Side-chain replacements in a nanobody against a Bacillus DNA-binding protein

The target was a DNA-binding protein from the Bacillus cereus group, possibly just one domain of it.

Target sequence: MKQVTNSEEWFDLADFDLNSAKFLTAMKPFPAAIICYHCQQSAEKFLKGLLAYYGEPIIKTHNLFTLTKVCMKHDESFRALLDDCIVLNDYGVDVRYASHEEVNEDDTKEAIISAENIRGFILNKIKK

Starting nanobody (VHH): EVQLVESGGGLVQAGGSLRLSCVASGILVELYNIAWYRQPPGNERDWVATIGKKSKYYADSVKGRFTVSRDNAKNTLYLQMNSLEPEDTATYYCWDQASNIWGQGTLVTVSS

In silico complex, binder last:
């Protein structure tokens, strides 16, 4: 078997992050900041996977806006993900450095929805 | 289960206006990105507009002529289409990004 394409590997890793975020919602004590971090990581990996699908070079960033703007050069409809990038982008700070403050349970619900929005959009783009 | 049902399509003269509706169930339209797409006869589906949490986004081809909006109480999205041109003729679909669910579509025909 040939090696799995780079885009497929990115998507698998992105789904591991999103599924982990969802699973962690049952954890006690509730790990809100960690859940949101995994949501951002899922979005980042979906966007990187799509760029790999388009044949774009590797972009070494965790900035969701940078990644989405490159996607927009291929398809203007990616503009519609910018609100989700606003929700998620700042959660990409390494949790080892993150403030302990003020990520609450409502924030995790919004983060999961935003990651799901990005996931669904990207997976639809690679479907024929 | 997510369901999306479009309505409001029909025949309209060039330069005219039409408002499409997309009634959602199984999701709250205020929380999810829902997009309008259109499929011209014999062509692929093209993105038209998306209403996000805070912002509205439009394809360049419809900007200034089309307006997307929502009524959260009715769980419904609208596409107001003004200054219609024959190239706007298509089946219009709404699409929920998160669930990848499409509506059945509503046909818009713009006659010259």
């Amino acid at each position: 078997m040939k090696q799995v394409t780079n885009s497929e590997e990115w998507f698998d890793l992105a789904d591991f992050d999103l599924n982990s975020a969802k699973f962690l919602t049952a954890m006690k004590p509730f790990p809100a900041a960690i859940i949101c971090y995994h949501c951002q990581q899922s979005a980042e990996k979906f966007l990187k996977g799509l760029l790999a699908y388009y044949g774009e070079p590797i972009i070494k960033t965790h900035n969701l806006f940078t990644l989405t703007k490159v996607c927009m050069k291929h398809d203007e409809s990616f503009r519609a993900l910018l609100d989700d990038c606003i929700v998620l982008n700042d959660y990409g700070v390494d949790v080892r450095y993150a403030s302990h403050e003020e990520v609450n349970e409502d924030d995790t619900k919004e983060a999961i929805i935003s990651a799901e929005n990005i996931r669904g959009f990207i997976l639809n783009k690679i479907k024929k | 289960e997510v369901q999306l049902v479009e309505s409001g399509g029909g025949l309209v003269q060039a330069g005219g206006s039409l408002r499409l509706s997309c009634v959602a169930s199984g999701i709250l339209v205020e929380l999810y990105n829902i997009a309008w797409y259109r499929q011209p006869p014999g062509n692929e589906r093209d993105w038209v507009a998306t209403i996000g949490k805070k912002s509205k986004y439009y394809a360049d081809s419809v900007k200034g002529r089309f307006t997307v909006s929502r009524d959260n109480a009715k769980n419904t999205l609208y596409l107001q289409m003004n200054s219609l041109e024959p190239e706007d003729t298509a089946t219009y679909y709404c699409w929920d990004q998160a669930s990848n669910i499409w509506g059945q579509g509503t046909l818009v025909t713009v006659s010259s």

The site lay on the target's helices, from Glu76 to Asp84 and from Glu110 to Lys127. Numbering runs sequentially along each chain, not by an antibody scheme. All structures and binding outcomes here were computed, not measured. Each variant was built on, and compared with, the current lead, the best binder up to that point.

1. Predicted binding after p.Asn33His/p.Lys53Tyr/p.Trp95Met was much weaker. In the starting binder, CDR1's Asn33 hydrogen-bonded to target Asp84, CDR2's Lys53 only grazed the surface, and CDR3's Trp95 covered target Gly120, Phe121 and Asn124. The variant could not be placed reliably, and no single replacement could be blamed.

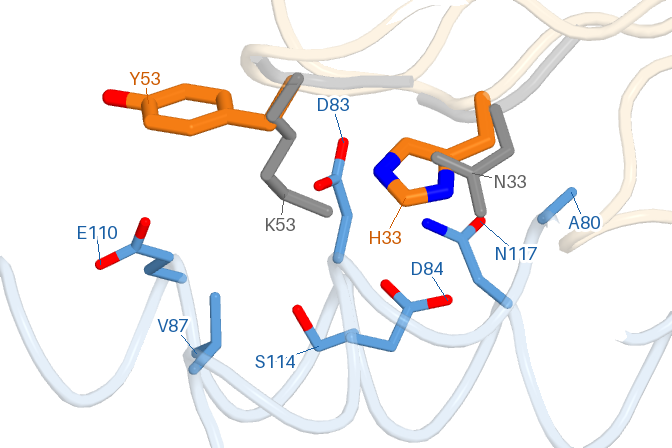
Replacements p.Asn33His/p.Lys53Tyr near target Asp84, Glu110 and Asn117, with old side chains gray, new ones orange and target residues blue. Throughout, dashed lines are the polar contacts of just the one model drawn; some don't hold up in repeat predictions, and the text doesn't count them.

2. With p.Tyr57Arg in place, the modelled binder appeared to fall far short of the current lead. Its CDR2 tyrosine had rested against target Arg79, Ala80, Leu82 and Asp83, hydrogen-bonding to the last. No dependable binding geometry emerged with arginine, whose positive charge may have been unwelcome beside target Arg79.

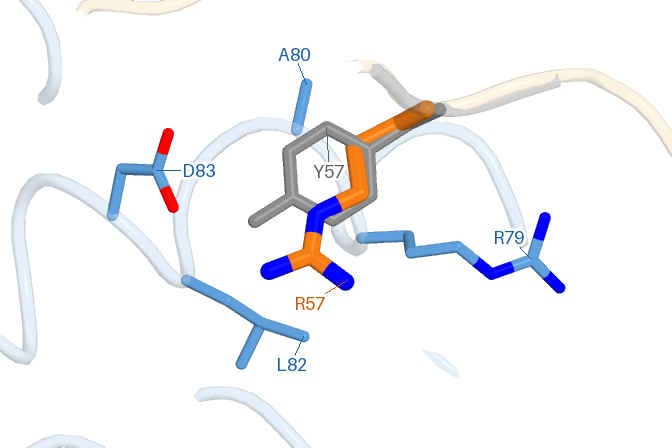
Replacement p.Tyr57Arg with target Arg79, Ala80, Leu82 and Asp83.

3. The p.Tyr58Phe variant and the current lead were predicted to bind about equally. This CDR2 residue hydrogen-bonded to target Arg79 through its backbone, and phenylalanine did likewise, so the hydroxyl seemed dispensable. The lead was unchanged.

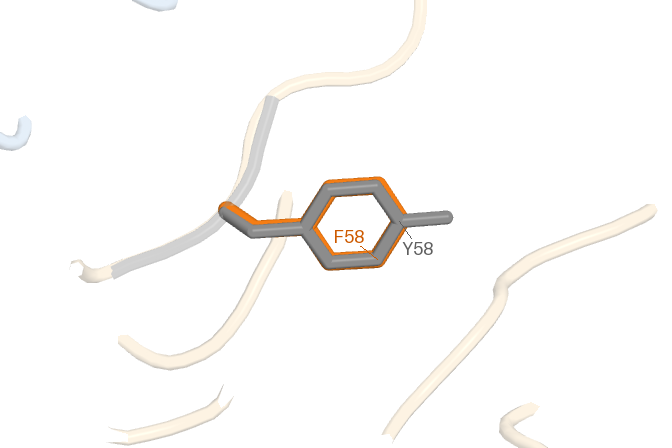
Replacement p.Tyr58Phe, with no target residue near enough to draw.

4. Should the binder carry p.Gln97Leu, its affinity was expected to fall sharply. In CDR3, Gln97 had hydrogen-bonded to the backbone of target Asn117 while leaning on target Phe121. Leucine's side chain cannot form that bond, which may explain why the variant found no convincing position.

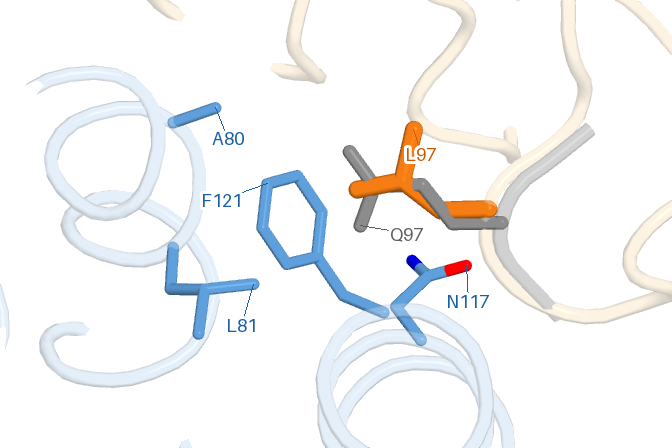
Replacement p.Gln97Leu near target Asn117 and Phe121.

5. Compared with the current lead, p.Lys56Ala was predicted to enhance affinity. Neither side chain at this CDR2 position kept a steady hold on the target, although the binder's framework Trp47 gained packing against target Arg79. Any benefit was presumably indirect. This variant became the lead.

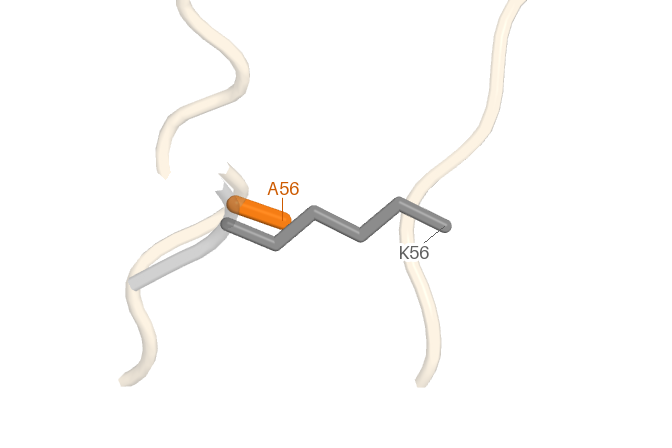
Replacement p.Lys56Ala, with no target residue close enough to show.

6. Assuming the binder acquired p.Asn33Asp/p.Lys54Leu/p.Gln97Met, the complex was computed to be far less stable. In the lead, binder Asn33 hydrogen-bonded to target Asp84 and Asn117, and the backbone of binder Lys54 to target Asp83. The variant's placement was uncertain. Aspartate could have repelled target Asp84, and methionine lacked the amide of binder Gln97, but these effects were not separated.

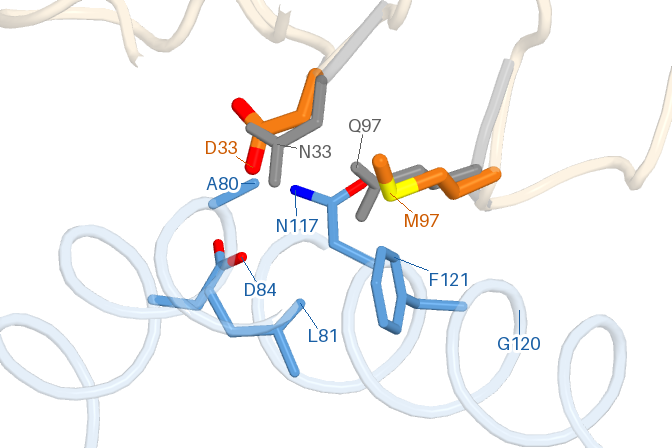
Replacements p.Asn33Asp/p.Gln97Met, laid onto the earlier design's pose, near target Asp84, Asn117 and Phe121.

7. Binding after p.Ile34Met was predicted to be weaker. Neither residue at this CDR1 position touched the target consistently. The only contact lost was a close approach of like charges, binder Lys63 and target Arg79, so the contacts did not explain the decline.

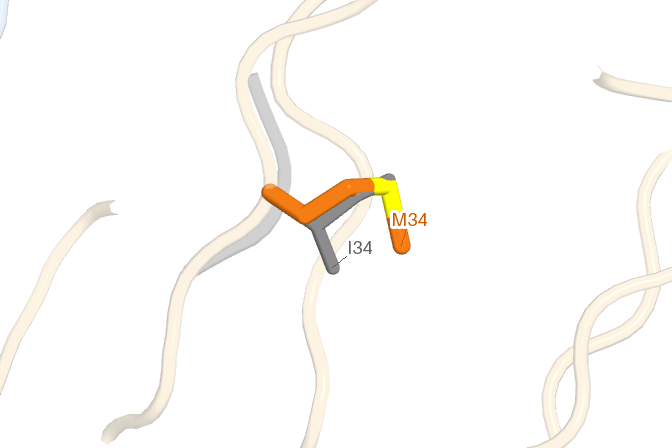
Replacement p.Ile34Met, with no target residue within drawing range.

8. With p.Ala98Lys in place, the binder appeared to underperform the current lead badly in the prediction. Its small CDR3 alanine had sat against target Glu116. Lysine might in principle have paired with that acid, yet no reliable complex emerged, perhaps because the long side chain lacked room.

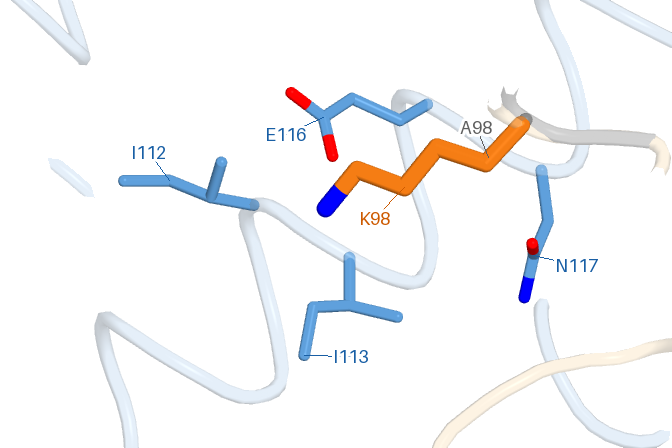
Replacement p.Ala98Lys, laid onto the earlier design's pose, near target Ile113, Glu116 and Asn117.

9. Set against the current lead, p.Tyr32Ser/p.Asn33Tyr/p.Thr50Ser was predicted to bind far more weakly. Binder Tyr32 had contacted target Ile113, and binder Thr50 target Ala80. The serines offered less packing surface, while a bulky ring supplanted the hydrogen-bonding amide at binder position 33. The variant could not be positioned with confidence, and each replacement's share was unknown.

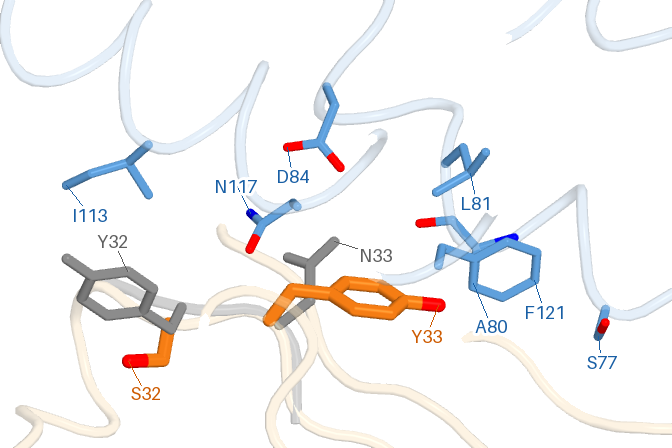
Replacements p.Tyr32Ser/p.Asn33Tyr, laid onto the earlier design's pose, near target Asp84, Ile113 and Asn117.

10. If the binder carried p.Trp95Asp, its affinity was expected to drop steeply. The tryptophan had spread across target Gly120, Phe121 and Asn124. A short, charged aspartate was probably a poor partner for this largely nonpolar patch, and no trustworthy binding geometry was found.

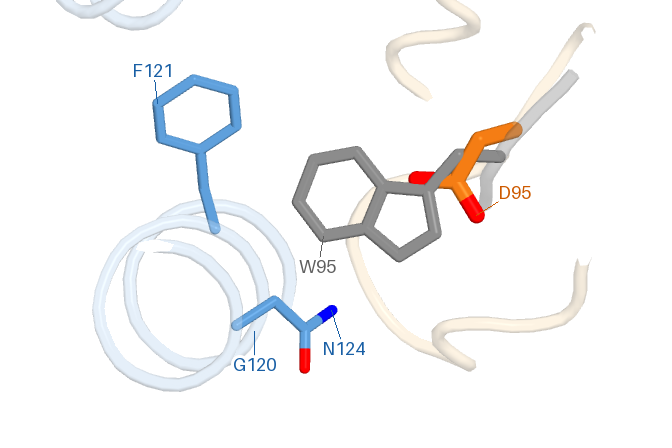
Replacement p.Trp95Asp with target Gly120, Phe121 and Asn124.

11. Relative to the current lead, p.Asn33Tyr alone was predicted to reduce affinity greatly. Tyrosine still hydrogen-bonded to target Asp84 but no longer engaged target Asn117. Binder Asn100 gained packing on target Asn124, whereas binder Tyr32, Trp95 and Ala98 lost touch with target Ile113, Gly120 and Glu116, respectively. The larger ring seemed to have shifted the whole fit.

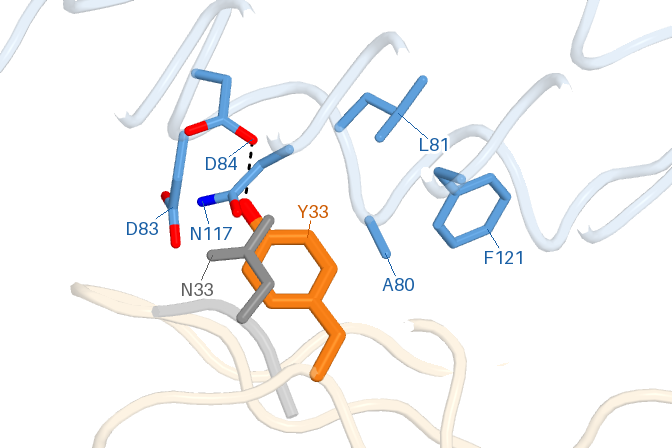
Replacement p.Asn33Tyr near target Asp84, Asn117 and Phe121.

12. Once the binder acquired p.Lys53Arg/p.Asn100Asp, the modelled complex was more stable. Arginine kept the salt bridge that the lead's Lys53 made with target Glu110 and added packing there. In CDR3, Asn100 had only brushed target Asn124 and Lys127, whereas aspartate hydrogen-bonded to the first and formed a salt bridge with the second. Either replacement could have helped, and both were carried into the new lead.

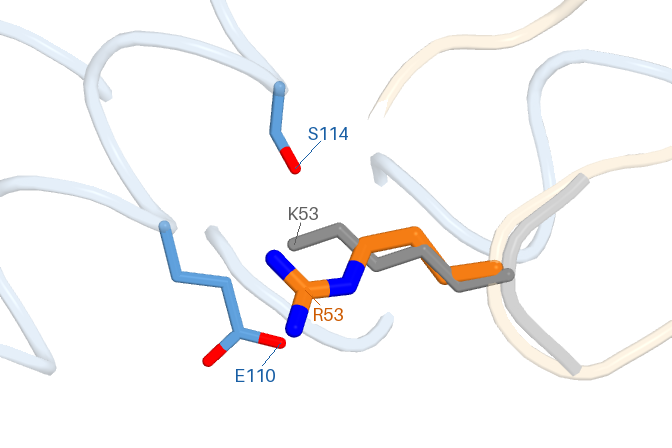
Replacement p.Lys53Arg with target Glu110 and Ser114.

13. Predicted binding after p.Tyr57Phe/p.Gln97Met/p.Asp100Asn was far weaker. Phenylalanine kept target Arg79 and Ala80 but lost Leu82 and Asp83. Methionine lay against target Asn117 and Phe121 without the hydrogen bond, and asparagine gave up the salt bridge to target Lys127. New hydrogen bonds from binder Arg53 to target Glu110 and Ser114 did not compensate. The result echoed earlier losses of binder Gln97, without isolating it.

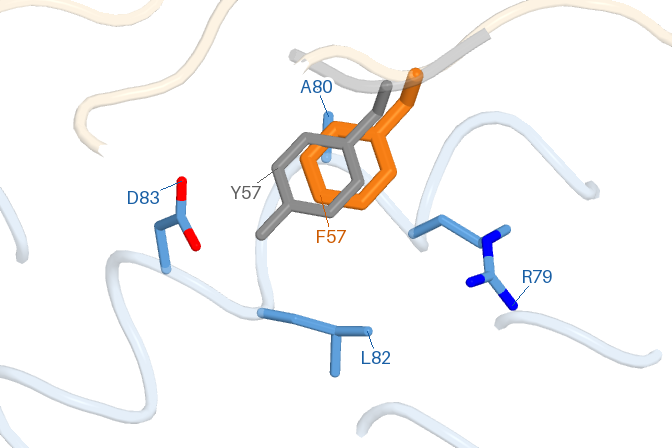
Replacement p.Tyr57Phe with target Arg79, Ala80, Leu82 and Asp83.

14. With p.Leu31Ile/p.Ile34Met/p.Asp100Asn in place, the modelled binder appeared to outbind the current lead. In CDR1, Ile31 contacted target Ile113 as leucine had, and Met34 made no steady contact. Binder Asn100 merely packed against target Asn124, while binder Arg53 lost its packing on target Glu110 and binder Lys54 its bond to target Asp83. However, binder Tyr32 now hydrogen-bonded to and rested on target Glu116, and the backbone of binder Asn33 bonded to target Asn117. A better-seated CDR1 may have outweighed the losses. Since p.Ile34Met alone had been unfavorable, context seemed to matter. All three replacements were carried forward.

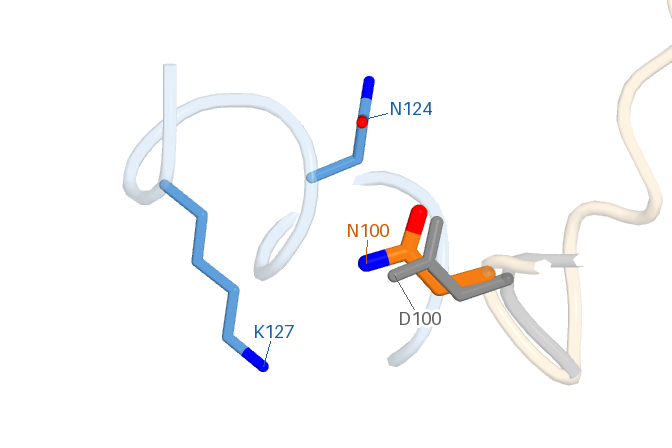
Replacement p.Asp100Asn with target Asn124 and Lys127.

15. The p.Tyr57Pro variant and the current lead were predicted to bind about the same. Proline retained contact with target Arg79 and Ala80 but not Leu82 or Asp83. The tyrosine's hydrogen bond thus seemed optional, suggesting that arginine had suffered here from its charge or shape. The lead kept its tyrosine.

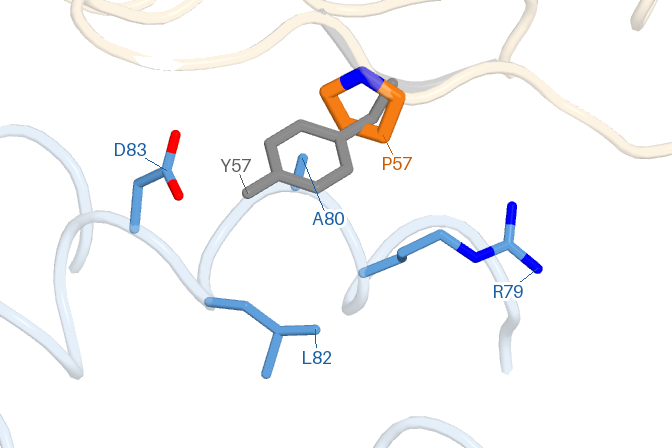
Replacement p.Tyr57Pro with target Arg79, Ala80, Leu82 and Asp83.

16. Should the binder carry p.Thr50Asp, its affinity was expected to fall heavily. This CDR2 threonine had nestled against target Ala80. The variant had no credible placement, probably because burying a carboxylate against a methyl group costs hydration and offers no charge partner.

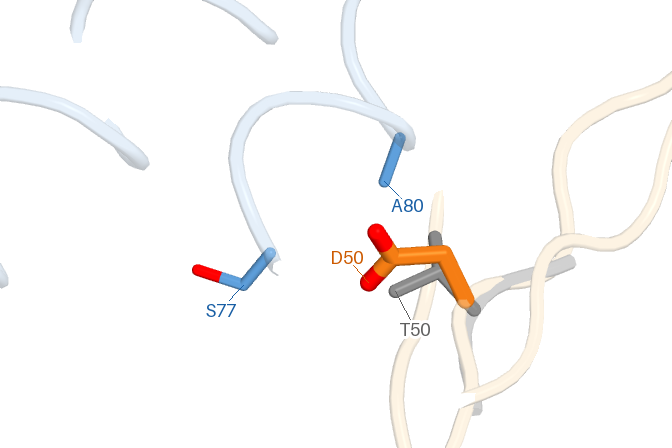
Replacement p.Thr50Asp, laid onto the earlier design's pose, with target Ser77 and Ala80.

The best design overall was variant 14, which differed from the start by p.Leu31Ile/p.Ile34Met/p.Lys53Arg/p.Lys56Ala. It was predicted to bind far better than the starting nanobody, with a confidently modelled interface.

Final sequence: EVQLVESGGGLVQAGGSLRLSCVASGILVEIYNMAWYRQPPGNERDWVATIGRKSAYYADSVKGRFTVSRDNAKNTLYLQMNSLEPEDTATYYCWDQASNIWGQGTLVTVSS

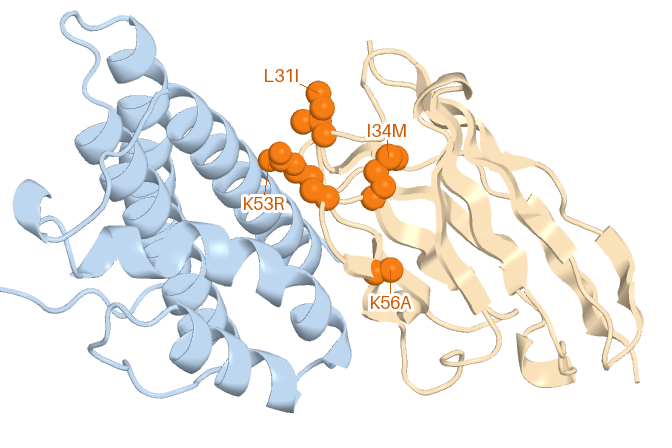
The whole final complex, with the target pale blue, the binder pale orange and side chains that differ from the start as orange spheres.

The predictions favored compact amides at the heart of the binder's interface: Asn33 bridging target Asp84 and Asn117, and Gln97 bonding to the backbone of target Asn117. Around them, they favored the broad aromatic Trp95 over target Phe121, the small Ala98 near target Glu116, and the uncharged Thr50 against target Ala80. The best binder also placed Ile31 and Tyr32 on target Ile113 and Arg53 opposite target Glu110, though none was tested alone. Its Ser55 bonded to target Asp83, and its framework Trp47 and Asp60 met the target between Glu76 and Arg79.

Elsewhere the binder had some latitude. Alanine was preferred to lysine at position 56, proline was tolerated at 57 and phenylalanine at 58, and a salt bridge from 100 was not required. The predictions argued against a bulky ring at binder position 33, a purely nonpolar side chain at 97, aspartate at 50 or 95, arginine at 57 and lysine at 98.